# Editing an antibody Fv against an Actinomadura GAF domain

The binder covered a largely helical surface of a GAF domain-containing protein from Actinomadura, along with a neighboring strand and loops. Charged arginines lay among the nonpolar side chains of this surface. The binder was an antibody Fv, made of a heavy and a light variable domain.

Target sequence: MSADQQAMLPEVRNMANGRGAGDGAHQAAGRLAGALRSMAVISRVDGAALMLAAEPSGLRAVGGSTREGLTLQYAQQLVQAGPALDAVSAGHPVAVDDLDGHPDRPGYARLALTAAPVRAVLAVPVHVGGEVVGALNFYQCTPCPWTSRQIALGEHLAETTADLLVRLAARPAAGDGAHGLP

Starting design: VH: QVQLQESGPGLVKPSETLSLTCTVSGYSISSTDLWGWIRQPPGKGLEWIGSILAIGIATYNPSLKTRVTISVDTSKNQFSLKLSSVTAADTAVYYCARIDYDPDLFPLGPLGYFDIWGQGTMVTVSS VL: QSALTQPPSASGSPGQSVTISCTGTSSDIGGYDAVSWYQQHPGKAPKLMIYEVSKRPSGVPDRFSGSKSGNTASLTVSGLQAEDEADYYCSSVDSNDNHVFGGGTKLTVL

Co-folded model of the target and the binder:
Amino acid sequence: MSADQQAMLPEVRNMANGRGAGDGAHQAAGRLAGALRSMAVISRVDGAALMLAAEPSGLRAVGGSTREGLTLQYAQQLVQAGPALDAVSAGHPVAVDDLDGHPDRPGYARLALTAAPVRAVLAVPVHVGGEVVGALNFYQCTPCPWTSRQIALGEHLAETTADLLVRLAARPAAGDGAHGLP
Amino acid sequence: QVQLQESGPGLVKPSETLSLTCTVSGYSISSTDLWGWIRQPPGKGLEWIGSILAIGIATYNPSLKTRVTISVDTSKNQFSLKLSSVTAADTAVYYCARIDYDPDLFPLGPLGYFDIWGQGTMVTVSS
Amino acid sequence: QSALTQPPSASGSPGQSVTISCTGTSSDIGGYDAVSWYQQHPGKAPKLMIYEVSKRPSGVPDRFSGSKSGNTASLTVSGLQAEDEADYYCSSVDSNDNHVFGGGTKLTVL
Repeated sequence: MSADQQAMLPEVRNMANGRGAGDGAHQAAGRLAGALRSMAVISRVDGAALMLAAEPSGLRAVGGSTREGLTLQYAQQLVQAGPALDAVSAGHPVAVDDLDGHPDRPGYARLALTAAPVRAVLAVPVHVGGEVVGALNFYQCTPCPWTSRQIALGEHLAETTADLLVRLAARPAAGDGAHGLP
Repeated sequence: QVQLQESGPGLVKPSETLSLTCTVSGYSISSTDLWGWIRQPPGKGLEWIGSILAIGIATYNPSLKTRVTISVDTSKNQFSLKLSSVTAADTAVYYCARIDYDPDLFPLGPLGYFDIWGQGTMVTVSS
Repeated sequence: QSALTQPPSASGSPGQSVTISCTGTSSDIGGYDAVSWYQQHPGKAPKLMIYEVSKRPSGVPDRFSGSKSGNTASLTVSGLQAEDEADYYCSSVDSNDNHVFGGGTKLTVL
């Protein structure tokens, strides 16, 4: 955890709450969506999505590699339940191998199967400056016995996401969009 | 072209339940869209009643929440409104609408706008 | 009644520009880029004119434009035409996912 991340934590929180981004918020959203598409390809999963902690509402859906993935994160936001919220609360990854057979989340599992043919979810907390600021979610339309290697890759991509959030938060409110994002 | 059409009784007695259906044509109800109900009392402004994801998650105007139920039936390509214990104050034109959003936005806030509206149906509450 | 404040009326002559304001709070307009504007002719359903502060749907002329500054959004109608005479409603969504509307502005074309 770098001292640069700790110094930028207030700016990331402002960005997550819709503060300090100004007109650059639309450009940041586009870059975030592109990064999530790339992360889904790298992870060989059907999609990736991000939720961030935003006052006063708690976790909110902020981006997805597909419209279905973003809608699924919005469903978690609306019901205040799901693997992303669990990962943030626990501070470690939450892996659901098959939503259809998961008895302790029946409402979320039913919603996921109905809304998108999502069967498996890996939610990975995103840390900035030692604090959890959200969750990076990976999903599959087939059951997936998430391996330790896949979870570790998810954790590395969560670190990449943290670095991206810091860079997006560091941009001036009036700045243009297309600087050096990965 | 996507079209929305409200249907239901135009006259409802006080204390009864107002029940309306919105039929969607030219489009299959999608799990990625929100659908909404809005009303407009005669000579007054627009009031959001509630919204529903097709998967069955509803959000309601806090002022109506205890009396309102919104549901969706994807097999009929319809969504519905029930408003219980009506009074004369519930007399209005009722609209159904599709709520859309740009998935590439940085949506740290609320999503959606009403991009397609039904024609509206007048519901009068009188004894 | 409404969570957002609009002037009750506005007017302009053909060819002129008119701006309609919509004021909310930091919990809605000020906090998010979710402002939309609706045109409603008498007896008709509302029609989306502007979404996400400044974007126009396909088929809406570019003489309709939107912006915001702080907690106040603005709809500008330039090159006024007789058909622009209608009621205009602003809308936003708040931090609790509630949709809120302004009280409406009656635009008269003189």

Residues are numbered sequentially along each chain, and those labeled heavy or light belong to the binder. All structures, and all judgments of whether binding rose, fell or held, were computed rather than measured.

At the start, heavy Asp100, heavy Asp104 and light Asp97 formed salt bridges with target Arg67, Arg37 and Arg60, respectively. Heavy Ile55 and Ile57, in CDR-H2, lay against target Ala75, Leu78 and Thr114. This design was the first running best.

## Trial 1: heavy D104E and light S95N

In the variant with heavy D104E and light S95N, the predicted interaction with the target was greatly weakened. Heavy Asp104, in CDR-H3, had paired with target Arg37, while the backbone of light Ser95, in CDR-L3, had hydrogen-bonded to target Ser57 and Arg60. Glutamate keeps the charge but reaches farther, and asparagine is bulkier than serine, so either might have upset a close polar fit. The variant could not be placed reliably on the target, and both edits were dropped.

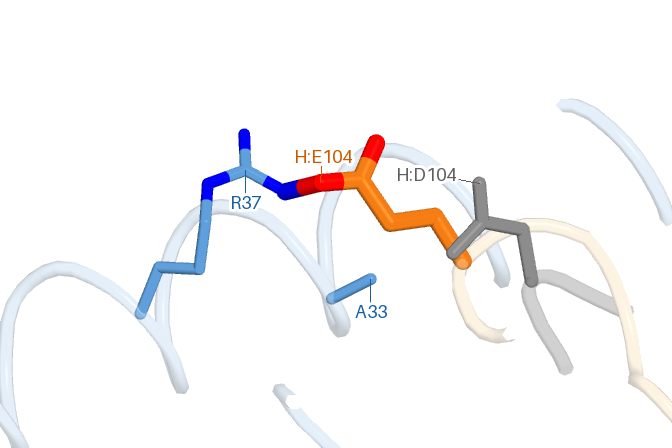
Heavy D104E near target Ala33 and Arg37, with the old side chain gray, the new one orange and the target's residues blue. Here and below, any dashes link polar atoms that lie close in one sampled model; the text goes by what most predictions agree on, which may be fewer bonds.

## Trial 2: heavy F106I and G109P

With the running best as the baseline, heavy F106I and G109P lowered the predicted affinity. Both CDR-H3 residues had only grazed the target strand, heavy Phe106 at Val62 and heavy Gly109 at Arg60. No dependable model of the complex emerged, and such light contacts did not explain the loss. Proline restricts a backbone that glycine leaves flexible, so a change in loop shape was one possibility. Neither edit was kept.

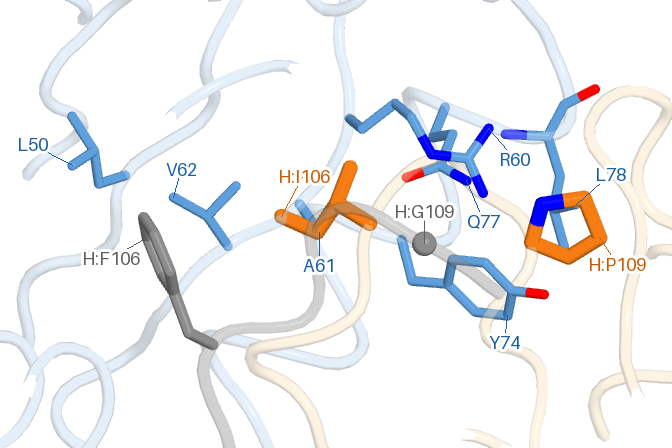
Heavy F106I and G109P laid onto the earlier design's pose, near target Arg60, Ala61, Val62 and Tyr74.

## Trial 3: heavy Y101W and light Y32W

Engineered into the running best, heavy Y101W and light Y32W tightened the modelled binding. Heavy Tyr101, in CDR-H3, had rested on target Arg67 and Leu70. Tryptophan kept these contacts, reached target Thr71 and made a backbone hydrogen bond to Arg67. In CDR-L1, light Tyr32 had lacked a stable contact, whereas tryptophan lay against target Asn17, Gly18 and Arg60.

The broad indole ring suits the flat face and aliphatic stem of arginine, which may have helped at either site. Although heavy Pro107 lost its contact with target Val62, both edits were carried forward.

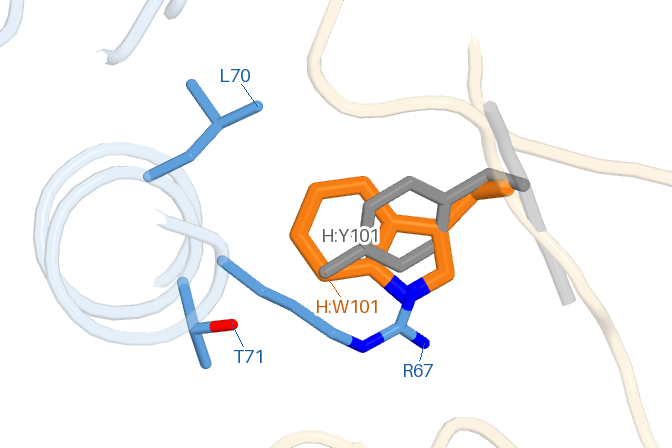
Heavy Y101W beside target Arg67, Leu70 and Thr71.

## Trial 4: heavy W101N, heavy L111V and light G31Q

Against the running best, heavy W101N, heavy L111V and light G31Q were predicted to leave a far poorer binder. Asparagine removed the ring that had covered target Arg67, Leu70 and Thr71. Valine shortened heavy Leu111, a CDR-H3 residue touching target Tyr74, and glutamine added bulk where light Gly31 had skimmed target Asn17 and Gly18. Losing the ring was a plausible cause, but the binder's placement was too uncertain to tell. All were discarded.

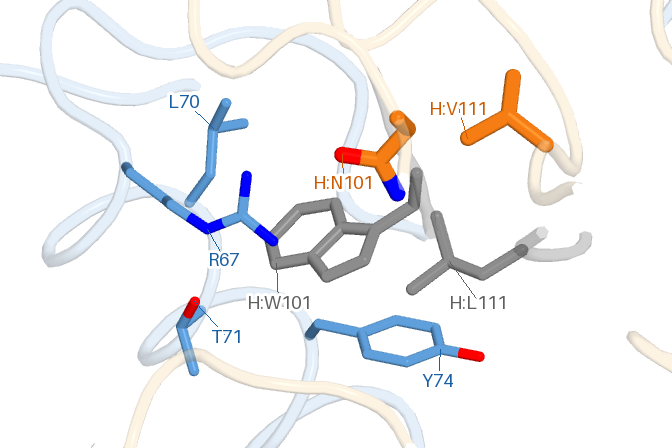
Heavy W101N and L111V with target Arg67, Leu70, Thr71 and Tyr74.

## Trial 5: heavy L111M and light D97S

The binder bearing heavy L111M and light D97S was expected to stick to the target far worse than the running best. Light Asp97, in CDR-L3, had made a salt bridge to target Arg60 and a hydrogen bond to Gln77. Serine is shorter and uncharged, so it cannot supply that bridge. This seemed a larger change than substituting methionine for leucine beside target Tyr74, but the edits were not separated and the complex could not be modelled with confidence. Neither was retained.

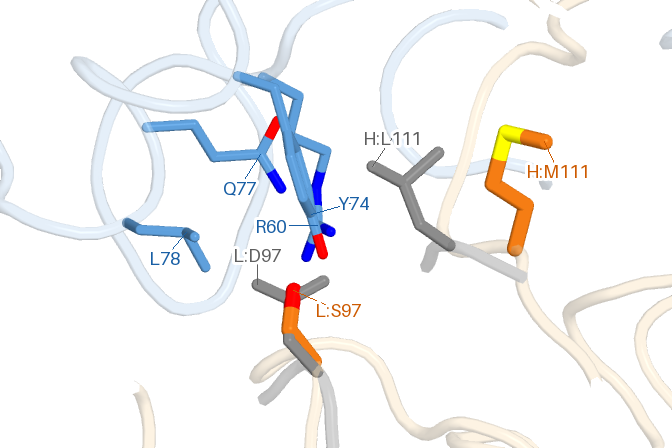
Light D97S and heavy L111M near target Arg60, Tyr74, Gln77 and Leu78.

## Trial 6: heavy P103I

The heavy P103I variant was predicted to bind more tightly than the running best. In CDR-H3, proline had only brushed target Gly64, Arg67 and Leu70. Isoleucine packed against these and Thr66, where the target's strand ran through a loop into a helix. Its branched hydrocarbon probably filled space that proline had left open. Elsewhere, light Asp33 gained a hydrogen bond to target His26, and heavy Leu108 lost its packing on target Val62. The gain belonged to this lone edit, which was carried forward.

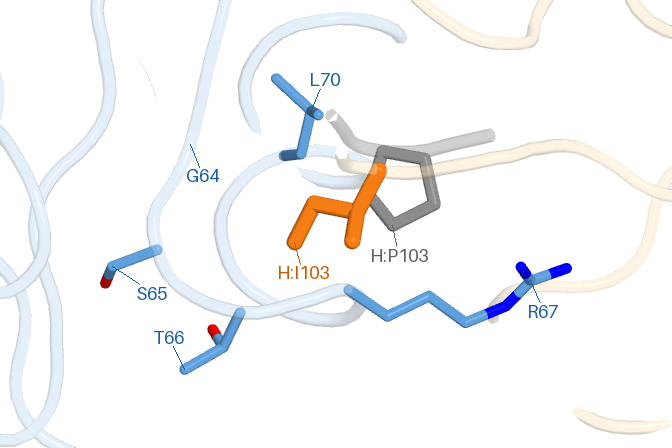
Heavy P103I against target Gly64, Thr66, Arg67 and Leu70.

## Trial 7: heavy P107W and L108A

In the variant with heavy P107W and L108A, the computed interaction was strengthened. Heavy Pro107, in CDR-H3, no longer had a steady partner. Tryptophan settled among target Met15, Ala28, Ala29, Leu32, Leu52, Val62 and Leu168, a nonpolar pocket between helices and strands. It hydrogen-bonded to the backbone of target Met15, and its own backbone bonded to that of target Val62.

Tryptophan suits such a pocket because it offers both a large nonpolar surface and a hydrogen-bond donor. Heavy position 108 merely traded a faint contact with target Ala61 for one with Gly20. The contacts thus pointed to the tryptophan, though it was not tested alone, and both edits joined the running best.

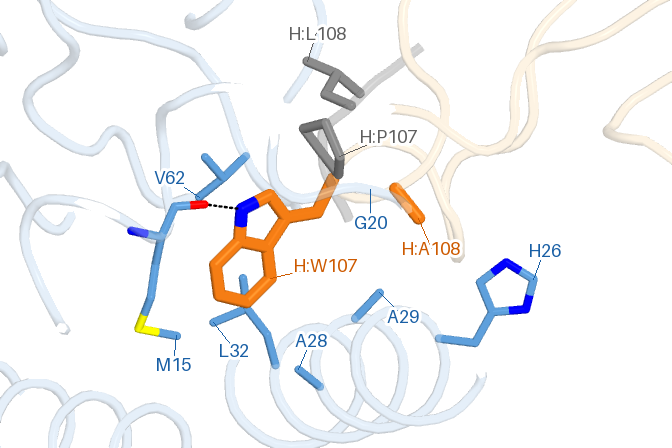
Heavy P107W and L108A among target Met15, Gly20, Ala28, Ala29, Leu32 and Val62.

## Trial 8: heavy W101Y, heavy A108S and light W32Y

Relative to the running best, heavy W101Y, heavy A108S and light W32Y lowered the predicted affinity. Heavy Tyr101 preserved the contacts with target Arg67 and Leu70, but light Tyr32 only grazed target Gly18 and Arg60, where tryptophan had packed. Heavy Ser108 lightly touched the target strand. The binder shifted, and heavy Trp107 lost its backbone bond to target Val62 and its contact with Leu168. The smaller light-chain ring may have braced the binder less well. None of the edits was kept.

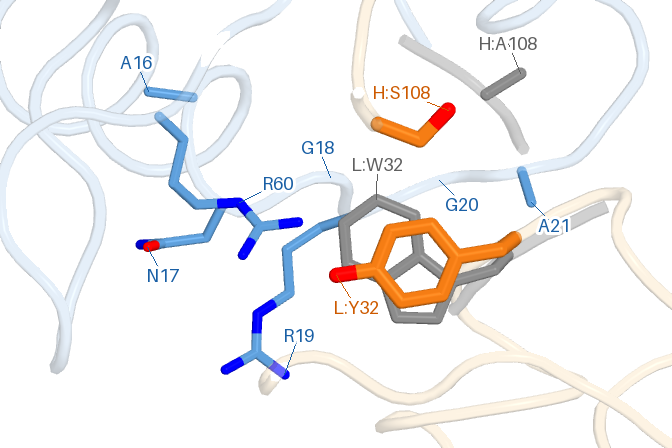
Light W32Y and heavy A108S near target Asn17, Gly18, Gly20, Ala21 and Arg60.

## Trial 9: heavy L53Y

Engineered into the running best, heavy L53Y loosened the modelled binding. This CDR-H2 leucine had fitted against Tyr74, Ala75 and Leu78 on a target helix. Tyrosine kept Tyr74 but exchanged the others for Thr71. The binder shifted, heavy Leu111 left target Tyr74, and heavy Trp107 again lost its links to the target's Val62 backbone and Leu168. The larger ring apparently fitted poorly among its existing neighbors, and the edit was set aside.

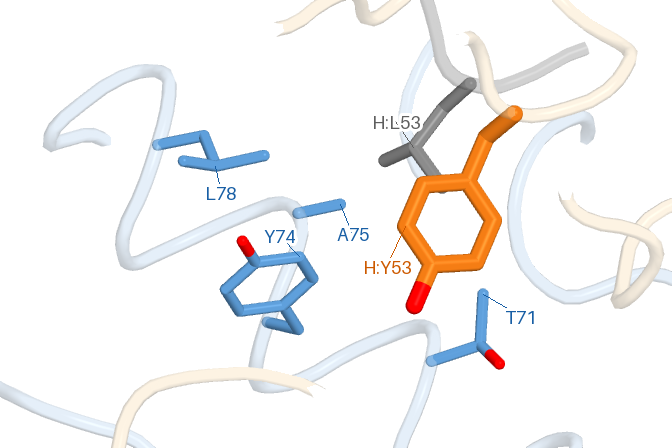
Heavy L53Y beside target Thr71, Tyr74, Ala75 and Leu78.

## Trial 10: heavy W101Y, heavy W107I and light G31S

Against the running best, heavy W101Y, heavy W107I and light G31S were predicted to give a much poorer binder. Heavy Ile107 made a backbone hydrogen bond to target Arg19 but, within the pocket, touched only Ala29 and Leu32. Heavy Tyr101 held target Arg67 and lost Leu70. As the binder moved, light Ser31 gained hydrogen bonds to the backbones of target Gly22 and His26. These new bonds probably could not offset a partly emptied pocket. All the edits were dropped.

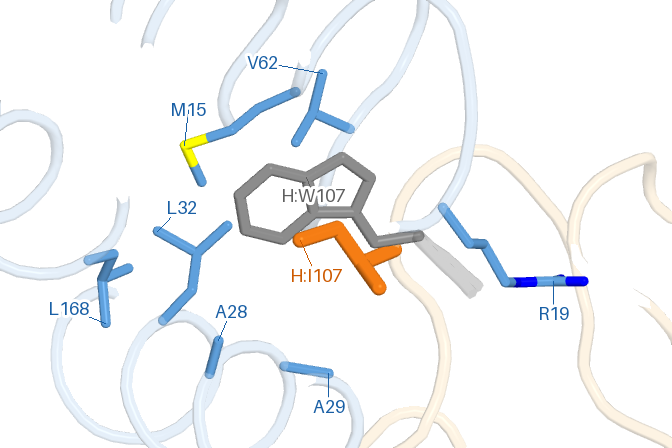
Heavy W107I with target Met15, Arg19, Ala29, Leu32, Val62 and Leu168.

## Trial 11: heavy L53Y and G109I

The binder bearing heavy L53Y and G109I was expected to stick less well than the running best. Heavy Tyr53 again gave up target Ala75 and Leu78 for Thr71. Heavy Ile109 reached target His26, where glycine had made no lasting contact, but heavy Ile57 lost target Val79 and light Trp32 lost target Arg60. The added contact apparently did not compensate, and neither edit was retained.

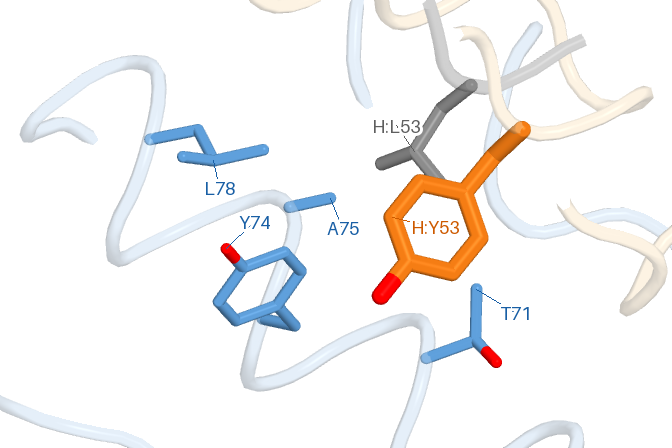
Heavy L53Y along the target helix bearing Thr71, Tyr74, Ala75 and Leu78.

## Trial 12: heavy L34W, L53Y and L111A

The variant with heavy L34W, L53Y and L111A was predicted to bind more tightly than the running best. All three leucines had touched target Tyr74. Heavy Trp34, in CDR-H1, kept that contact, while heavy Ala111 nearly withdrew. Heavy Tyr53 now held target Leu78 as well as Tyr74. In CDR-H2, heavy Ala54 gained packing on target Thr114 and heavy Gly56 a backbone hydrogen bond to target Arg110, although heavy Ile57 lost target Val79.

Shrinking heavy residue 111 may have made room for the new rings, which would explain why tyrosine fared differently here. The edits were carried forward as a set.

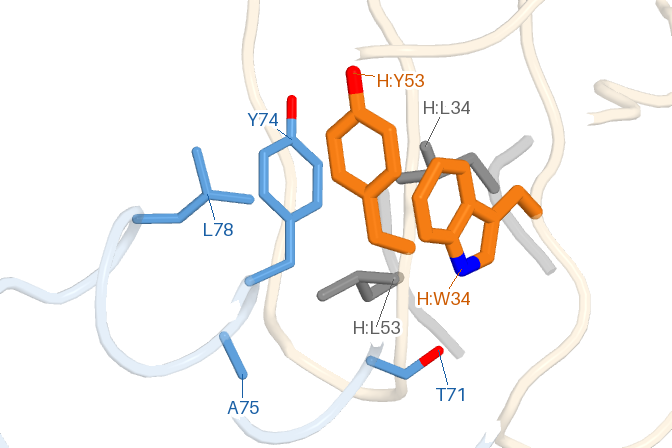
Heavy L53Y and L34W near target Thr71, Tyr74, Ala75 and Leu78.

## Trial 13: heavy D104K and light G31P

In the variant with heavy D104K and light G31P, the computed interaction was greatly weakened. Lysine replaced the acidic partner of target Arg37 with a like charge. The salt bridge and the packing on target Ala33 vanished, leaving faint contacts with His26, Ala29 and Gly30. Light Pro31 met target Gly22, but the binder shifted and heavy Tyr53 lost target Tyr74 and Leu78. Since the glutamate variant had also fared badly, both length and charge may matter here, though neither substitution was made alone. Both edits were discarded.

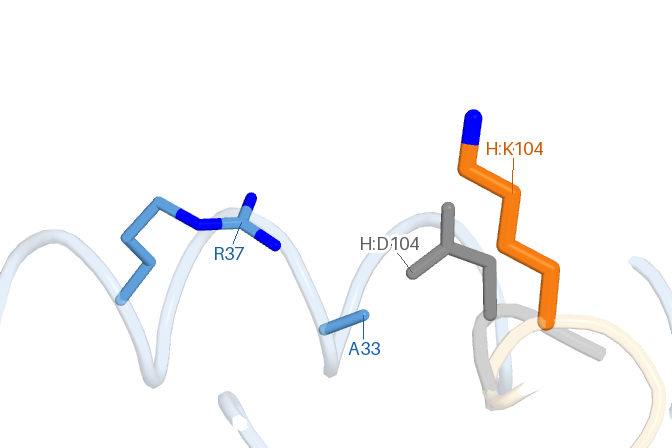
Heavy D104K near target Ala33 and Arg37.

## Trial 14: heavy G56A, heavy L105F and light G30D

With the running best as the baseline, heavy G56A, heavy L105F and light G30D kept the predicted affinity about level. Heavy Ala56 lost glycine's backbone bond to target Arg110, while heavy Ile57 regained target Val79. Heavy Phe105 rested on target His26 just as leucine had, and light Asp30 found no steady partner in place of glycine's faint touch on target Arg19. Small gains and losses may have cancelled, and the running best stood.

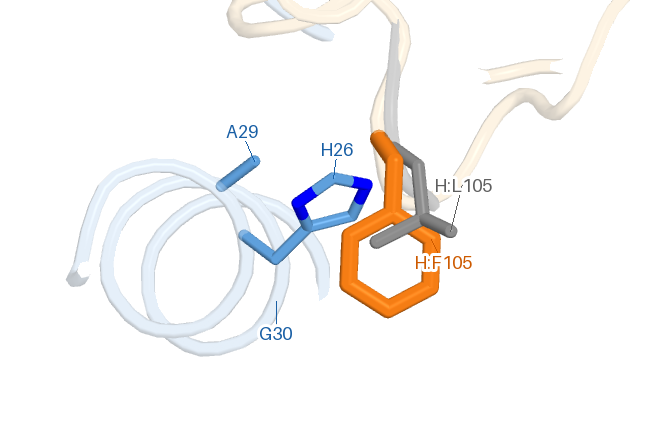
Heavy L105F beside target His26, Ala29 and Gly30.

## The final design

The best design overall came from trial 12. It carried heavy L34W, L53Y, Y101W, P103I, P107W, L108A and L111A, together with light Y32W. It was predicted to bind far better than the start, with a confidently modelled interface.

Final design: VH: QVQLQESGPGLVKPSETLSLTCTVSGYSISSTDWWGWIRQPPGKGLEWIGSIYAIGIATYNPSLKTRVTISVDTSKNQFSLKLSSVTAADTAVYYCARIDWDIDLFWAGPAGYFDIWGQGTMVTVSS VL: QSALTQPPSASGSPGQSVTISCTGTSSDIGGWDAVSWYQQHPGKAPKLMIYEVSKRPSGVPDRFSGSKSGNTASLTVSGLQAEDEADYYCSSVDSNDNHVFGGGTKLTVL

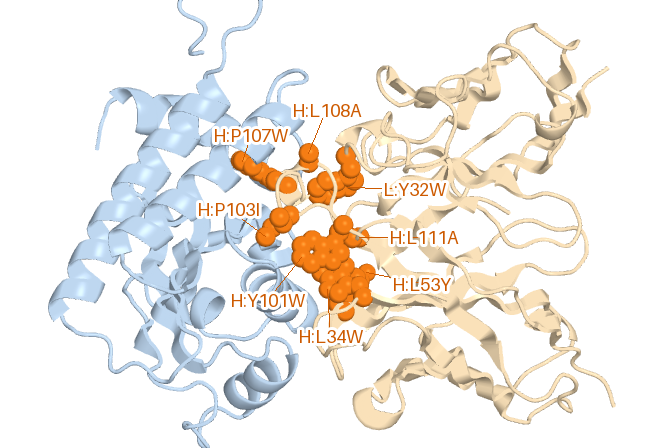
The whole final complex, with the target pale blue, the binder pale orange and the side chains that differ from the start as orange spheres.

## What this target wants from a binder

The predictions favored large nonpolar side chains on CDR-H3: tryptophan at heavy 107 in the pocket around target Met15, Leu32 and Val62, and isoleucine at heavy 103 with tryptophan at heavy 101 over target Arg67 and Leu70. Tryptophan was also favored at light 32, against target Gly18 and Arg60. Around target Tyr74 and Leu78, aromatic residues at heavy 34 and 53 were favored in combination with alanine at heavy 111.

The best model also kept aspartates at heavy 100, heavy 104 and light 97, facing target Arg67, Arg37 and Arg60. Although most edits were tested in groups, the predictions argued against replacing heavy Asp104 or light Asp97, shrinking the tryptophans at heavy 101, heavy 107 or light 32, or introducing heavy Tyr53 without the accompanying changes around target Tyr74.